# Editing a minibinder against a DUF3775 protein

The target was a DUF3775 domain-containing protein from Bacillota.

Target sequence: MLLLRSDKMIKDVEGRIEIFRDIIKLAEKRRKLVESNREYTKENDTLKNYVDNLSFEDVKVLQTVMYLGRDREYDENLSSSEIYKEVRKSFDMQGWDSKEIEAHQMTGKVPLDQYLNSGLEILEINWEK

Starting binder sequence: KEESEEAEQRFQFRARVRARARKERYKRNNKNNKKPTKKERILNILIMLLDDVDEFFDDQRDQISPEDKRILKAILFLLRRLIALVKS

All structures and binding effects described here were computed, and none was measured in a laboratory.

Variant 1. What R80A produced was far weaker predicted binding. In the starting design, R80 on the binder's third helix formed salt bridges with the target's D97 and E102, hydrogen-bonded to Q105 and rested against Q94. With alanine there, the binder could not be placed reliably on the target. A methyl group has neither the reach nor the charge to engage those acidic residues, so the edit probably removed an anchor. The starting design remained the running best.

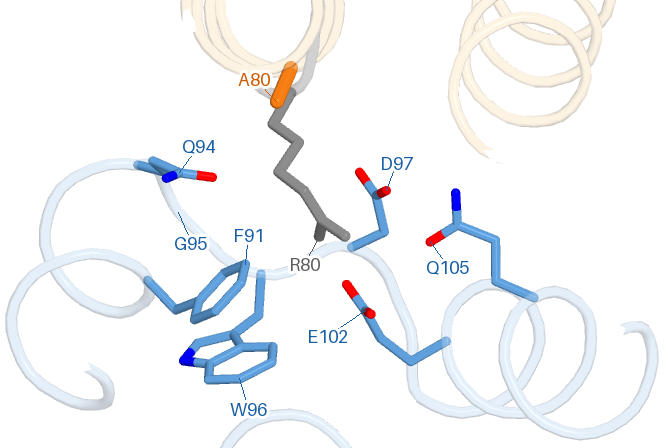
R80A, laid onto the earlier design's pose near target residues Q94, D97, E102 and Q105, with the old side chain in gray, the new one in orange and the target's residues in blue. The close-ups each come from a single predicted structure, whose polar contacts are dashed; the discussion ignores those that don't recur across predictions.

Variant 2. Introduced into this binder, R14V was an improvement for predicted binding. The arginine, on the first helix, had lain against the target's V110 and P111 without forming a salt bridge. Valine kept the V110 contact, and elsewhere the binder's D58 gained a hydrogen bond to the target's Y115. A compact, nonpolar side chain plausibly suited this greasy spot better than a long, charged one. R14V was carried forward.

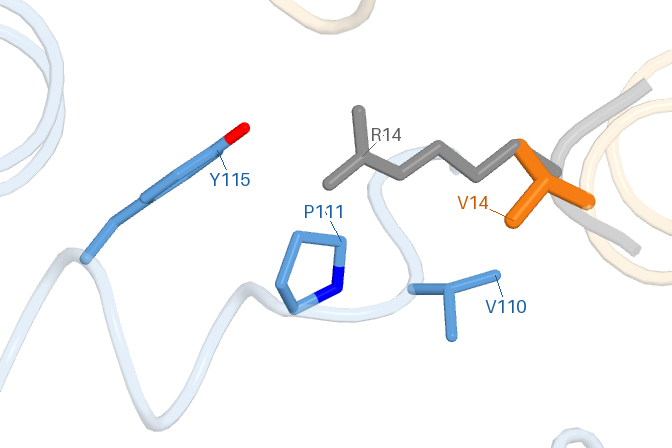
R14V beside the target's V110, P111 and Y115.

Variant 3. The combination of T37S, F57Y and A84R was highly unfavorable for predicted binding. The binder's T37 sat in a loop with no lasting target contact, F57 on the second helix leaned on the target's R70, and A84 on the third helix only grazed the target's D97. The variant had no dependable bound structure, which left no new contacts to inspect and no way to single out one edit. All three were dropped.

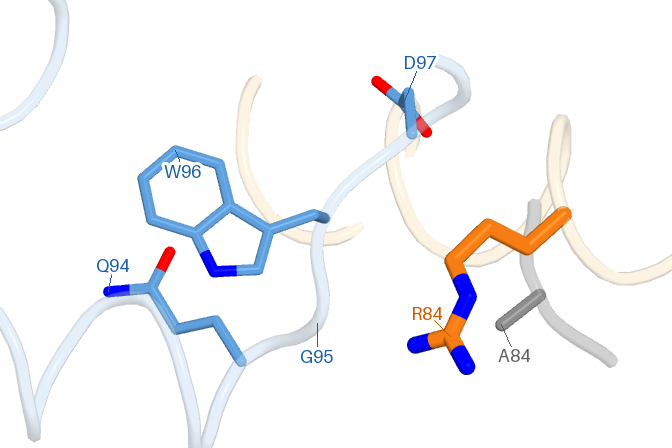
A84R near the target's Q94, G95, W96 and D97.

Variant 4. The D58T variant's predicted affinity for the target, compared with that of the running best, was lower. D58, on the second helix, had formed salt bridges with the target's R70 and K109 and a hydrogen bond with Y115. Threonine managed only a hydrogen bond to R70. The binder's L50 and D51 picked up contacts around the target's H104 and Q105, while the first helix lost some of its own. The likeliest cost was the missing negative charge between two basic target residues, and D58 stayed.

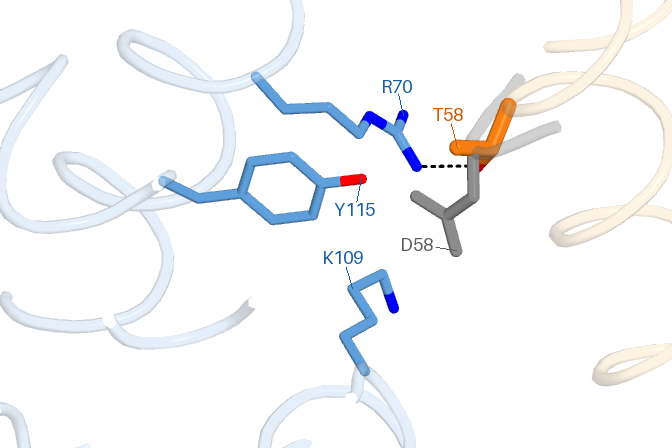
D58T with the target's R70, K109 and Y115.

Variant 5. Introducing E24N sharply lowered predicted binding to the target. E24, on the first helix, had paired with the target's K48, although it also sat close to the like-charged D45. Asparagine is shorter and neutral, and with it no trustworthy complex emerged. The salt bridge was apparently worth more than any relief from repulsion, so the glutamate was retained.

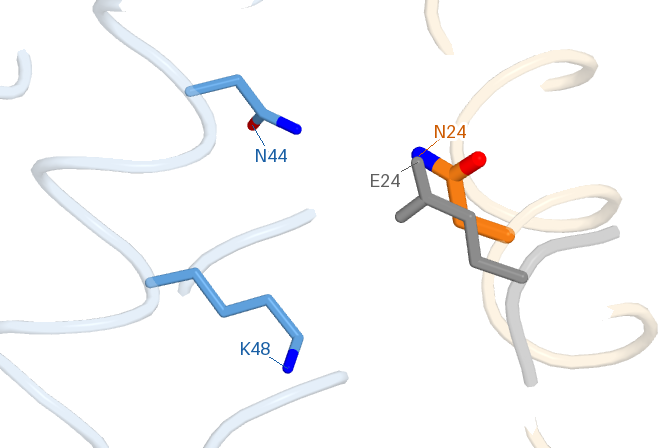
E24N next to the target's N44 and K48.

Variant 6. What V17H, D54S and F77N together produced was tighter predicted binding. On the first helix, H17 kept valine's contacts with the target's V34, Y40 and V110 and added a hydrogen bond to Y40. On the second, D54 had engaged the target's Y67 and formed salt bridges with R70 and K109, whereas S54 hydrogen-bonded to Q105 and K109. On the third, N77 touched the target's Q94 as phenylalanine had, and also hydrogen-bonded to W96. The binder's L50 settled against the target's Q105 as well. Each new side chain found a polar partner, which may explain the gain, but their separate contributions were unknown. All three entered the running best.

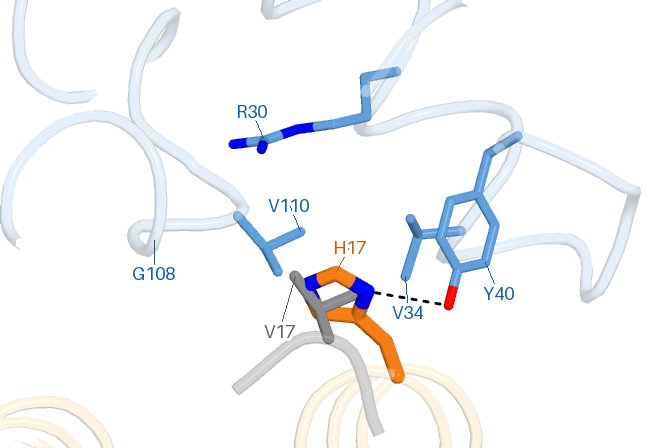
V17H among the target's R30, V34, Y40, G108 and V110.

Variant 7. Introduced into this binder, Q9K, A21E and R81F amounted to a roughly neutral change for predicted binding. Position 9, on the first helix, made no persistent target contact before or after. Farther along that helix, E21 reached the target where alanine had not, forming a hydrogen bond to N44 and a salt bridge with K48. On the third helix, F81 gave up arginine's faint contact with the target's Q94. Either the new interactions added little or the other edits offset them, and the running best was unchanged.

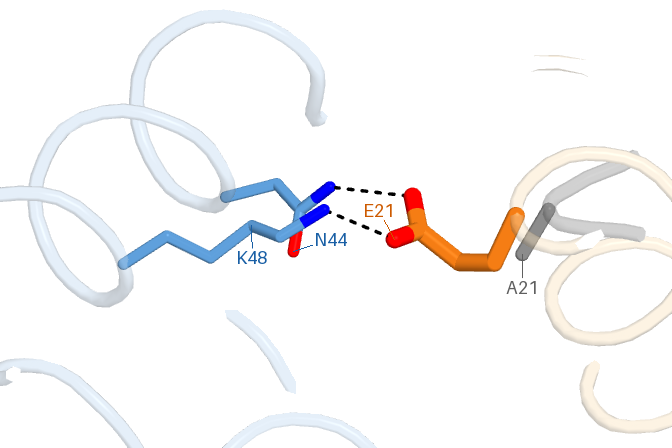
A21E with the target's N44 and K48.

Variant 8. Together, V14R, L72V and R80D were strongly unfavorable for predicted binding, and the binder had no reliable placement. V14R undid the earlier gain beside the target's V110, while L72V altered a third-helix residue with no regular target contact. R80 had been lying against the target's W96 and pairing with E102, so aspartate would put a negative charge near another. Given variant 1, that reversal was the leading suspect, though it was not tested alone. None of these edits was kept.

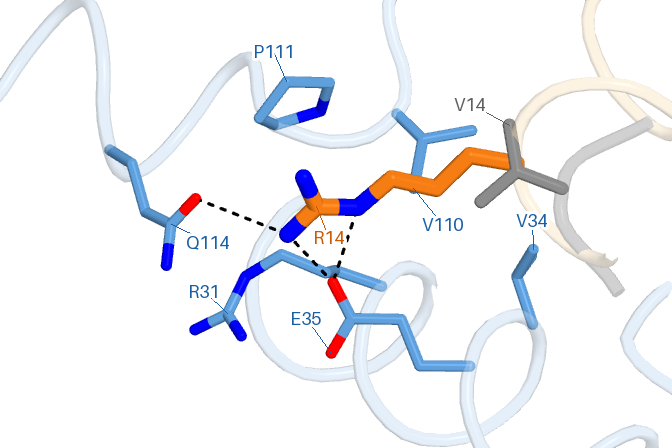
V14R near the target's V34, E35, V110 and P111.

Variant 9. The L50S variant's computed affinity was far below that of the running best. L50, on the second helix, had nestled against the target's Q105, and with serine the prediction no longer settled on a credible complex. Glutamine has a polar tip, but its methylene groups offer a surface that leucine can cover and serine probably could not. Leucine may also have stabilized the binder's helix, and it stayed in place.

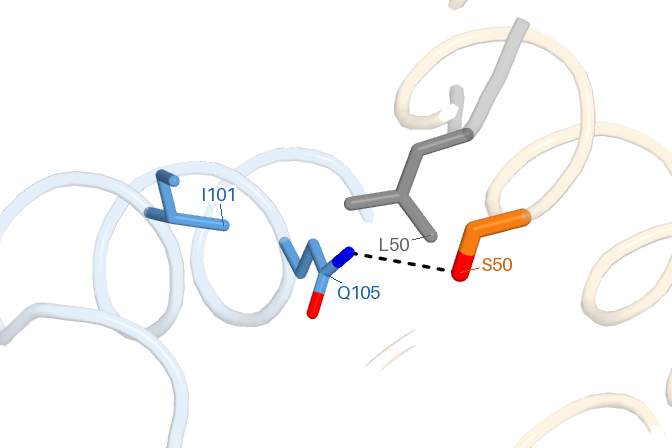
L50S beside the target's I101 and Q105.

Variant 10. Introducing L76E raised predicted binding to the target. The leucine, on the third helix, had made no consistent target contact, but glutamate formed a salt bridge with the target's R70. Across the interface, the binder's H17 traded its V34 contact for hydrogen bonds to the target's R30 and the backbone of T107. Supplying another acidic partner for R70, which had lost one with D54S, was a plausible source of the gain. L76E joined the running best.

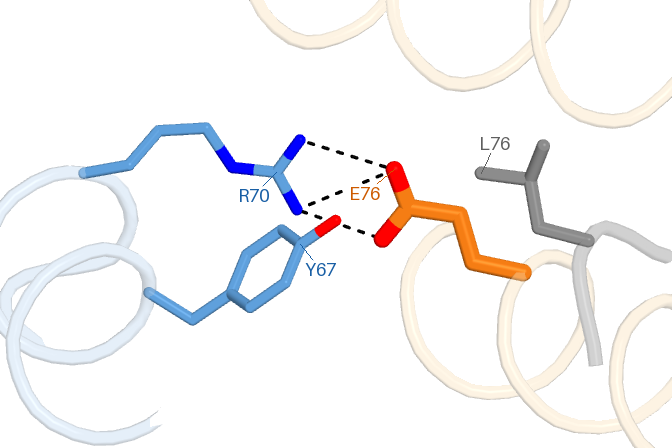
L76E with the target's Y67 and R70.

Variant 11. What A84R produced on its own was essentially unaltered predicted binding. Alanine, late in the third helix, touched the target's D97. Arginine touched both G95 and D97 but formed no salt bridge, so nearby opposite charges brought no evident benefit. This suggested that T37S or F57Y had caused the trouble in variant 3, although the binder had changed since then. A84 was kept.

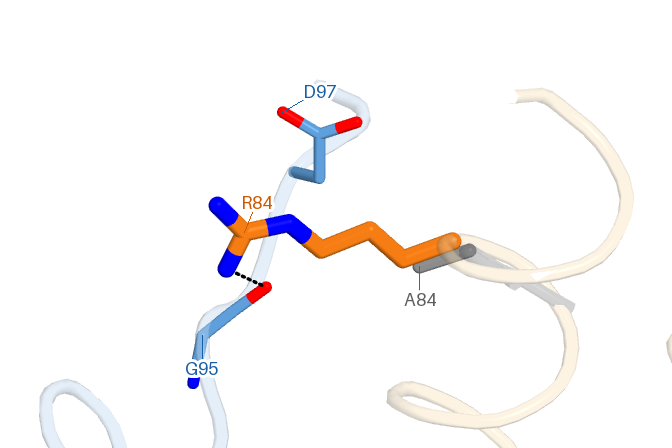
A84R against the target's G95 and D97.

Variant 12. Introduced into this binder, N77Y was a major setback for predicted binding. Both side chains rested on the target's Q94. Farther away, the binder lost the hydrogen bonds from its H17 to the target's R30 and from its N29 to the target's E100. The larger residue may have shifted the binder, but earlier designs had accommodated phenylalanine here, and the local contacts did not explain so large a drop. N77 remained.

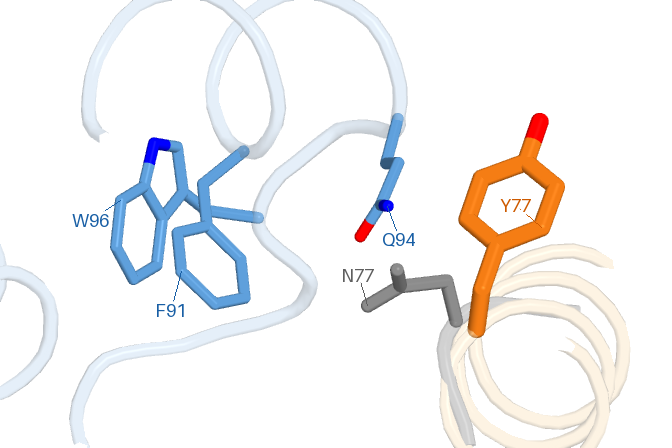
N77Y near the target's F91, Q94 and W96.

Variant 13. L50D was very unfavorable for predicted binding. Aspartate replaced leucine's packing against the target's Q105 with a hydrogen bond to the same residue. Meanwhile, the binder's V14 slipped off the target's V110, and H17 lost its bonds to the target's R30 and T107. As with serine, a small polar residue seemed a poor substitute for leucine's nonpolar bulk, even when it found a partner. The edit was discarded.

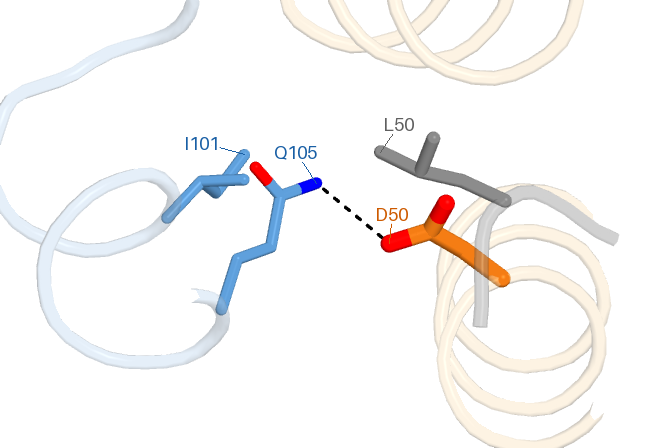
L50D beside the target's I101 and Q105.

Variant 14. The S54Y variant's modelled affinity fell well short of the running best's. Serine had been hydrogen-bonding to the target's R70, Q105 and K109. Tyrosine instead bonded to the target's Y67 and pressed against Y67 and Q105, and the binder's H17 again lost its links to R30 and T107. Both aspartate and serine had fitted at position 54, so the ring was probably too large to preserve this polar network. S54 stayed.

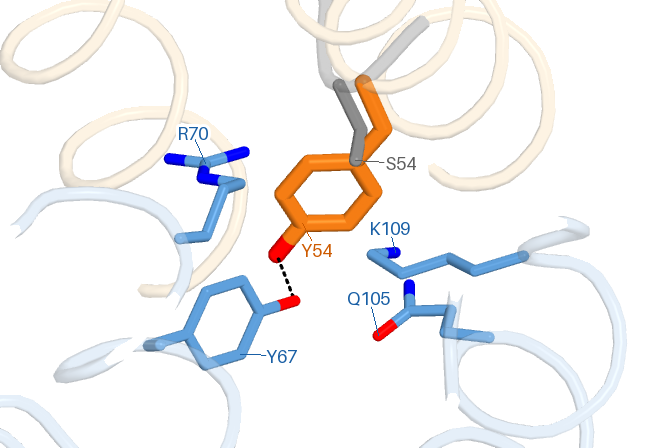
S54Y among the target's Y67, R70, Q105 and K109.

Variant 15. Introducing E76Y greatly lowered predicted binding. Tyrosine hydrogen-bonded to the target's Y67 and Q105 but gave up the salt bridge with R70. The binder's R28 also lost its pairing with the target's D52 and ended up near the like-charged K48. With both leucine and tyrosine faring worse than glutamate, negative charge appeared to be the useful feature at position 76, and E76 was retained.

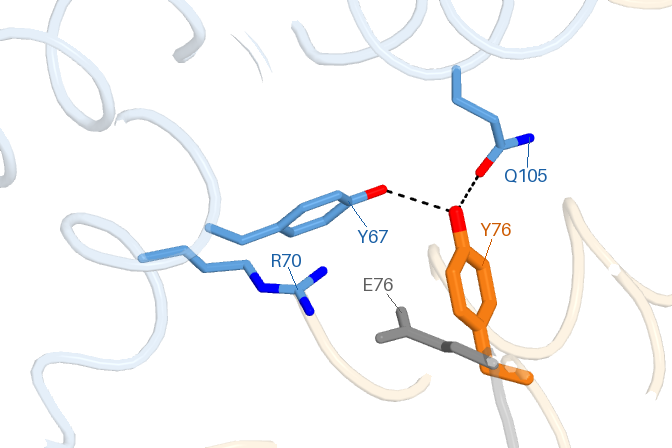
E76Y with the target's Y67, R70 and Q105.

Variant 16. What K39R, R61Q and A84R jointly produced was weaker predicted binding. Position 39, on the second helix, stayed clear of the target with either residue. R61, on the same helix, had lain against the target's R70 and Y115. Glutamine kept the R70 contact and bonded to its backbone, but no longer reached Y115. R84 again touched the target's G95 and D97. Since A84R alone had been neutral and position 39 made no contact, R61Q was the likeliest cause, though it was not isolated. The edits were set aside.

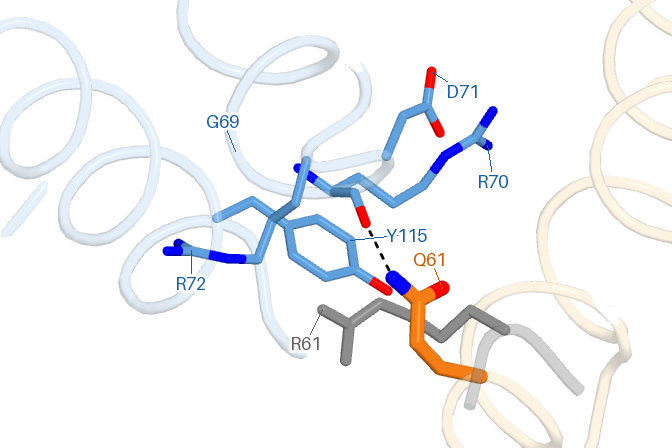
R61Q near the target's R70, D71 and Y115.

The best design overall was variant 10, which carried R14V, V17H, D54S, L76E and F77N. It had a confidently modelled interface and was predicted to bind far better than the starting design.

Final binder sequence: KEESEEAEQRFQFVARHRARARKERYKRNNKNNKKPTKKERILNILIMLLDDVSEFFDDQRDQISPEDKRILKAIENLLRRLIALVKS

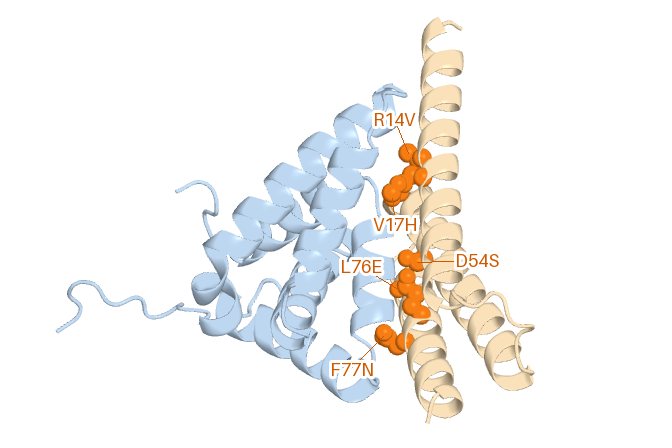
The whole final complex, with the target in pale blue, the binder in pale orange and the side chains that differ from the start as orange spheres.

For this target, the predictions favor a binder with well-placed charges on all three helices: glutamate at 24 for the target's K48, aspartate at 58 for R70 and K109, glutamate at 76 for R70, and arginine at 80 for the acidic patch around E102. They also favor nonpolar side chains in two places, valine at 14 against the target's V110 and leucine at 50 against Q105. The binder's H17, S54 and N77 helped as a group, and its R61, lying against the target's Y115, is probably worth keeping.

The predictions argue against removing those charges, putting a small polar residue at binder position 50, or placing tyrosine at 54, 76 or 77. Extra contacts alone were not enough: E21, in its combination, and R84 both reached more of the target without improving predicted binding.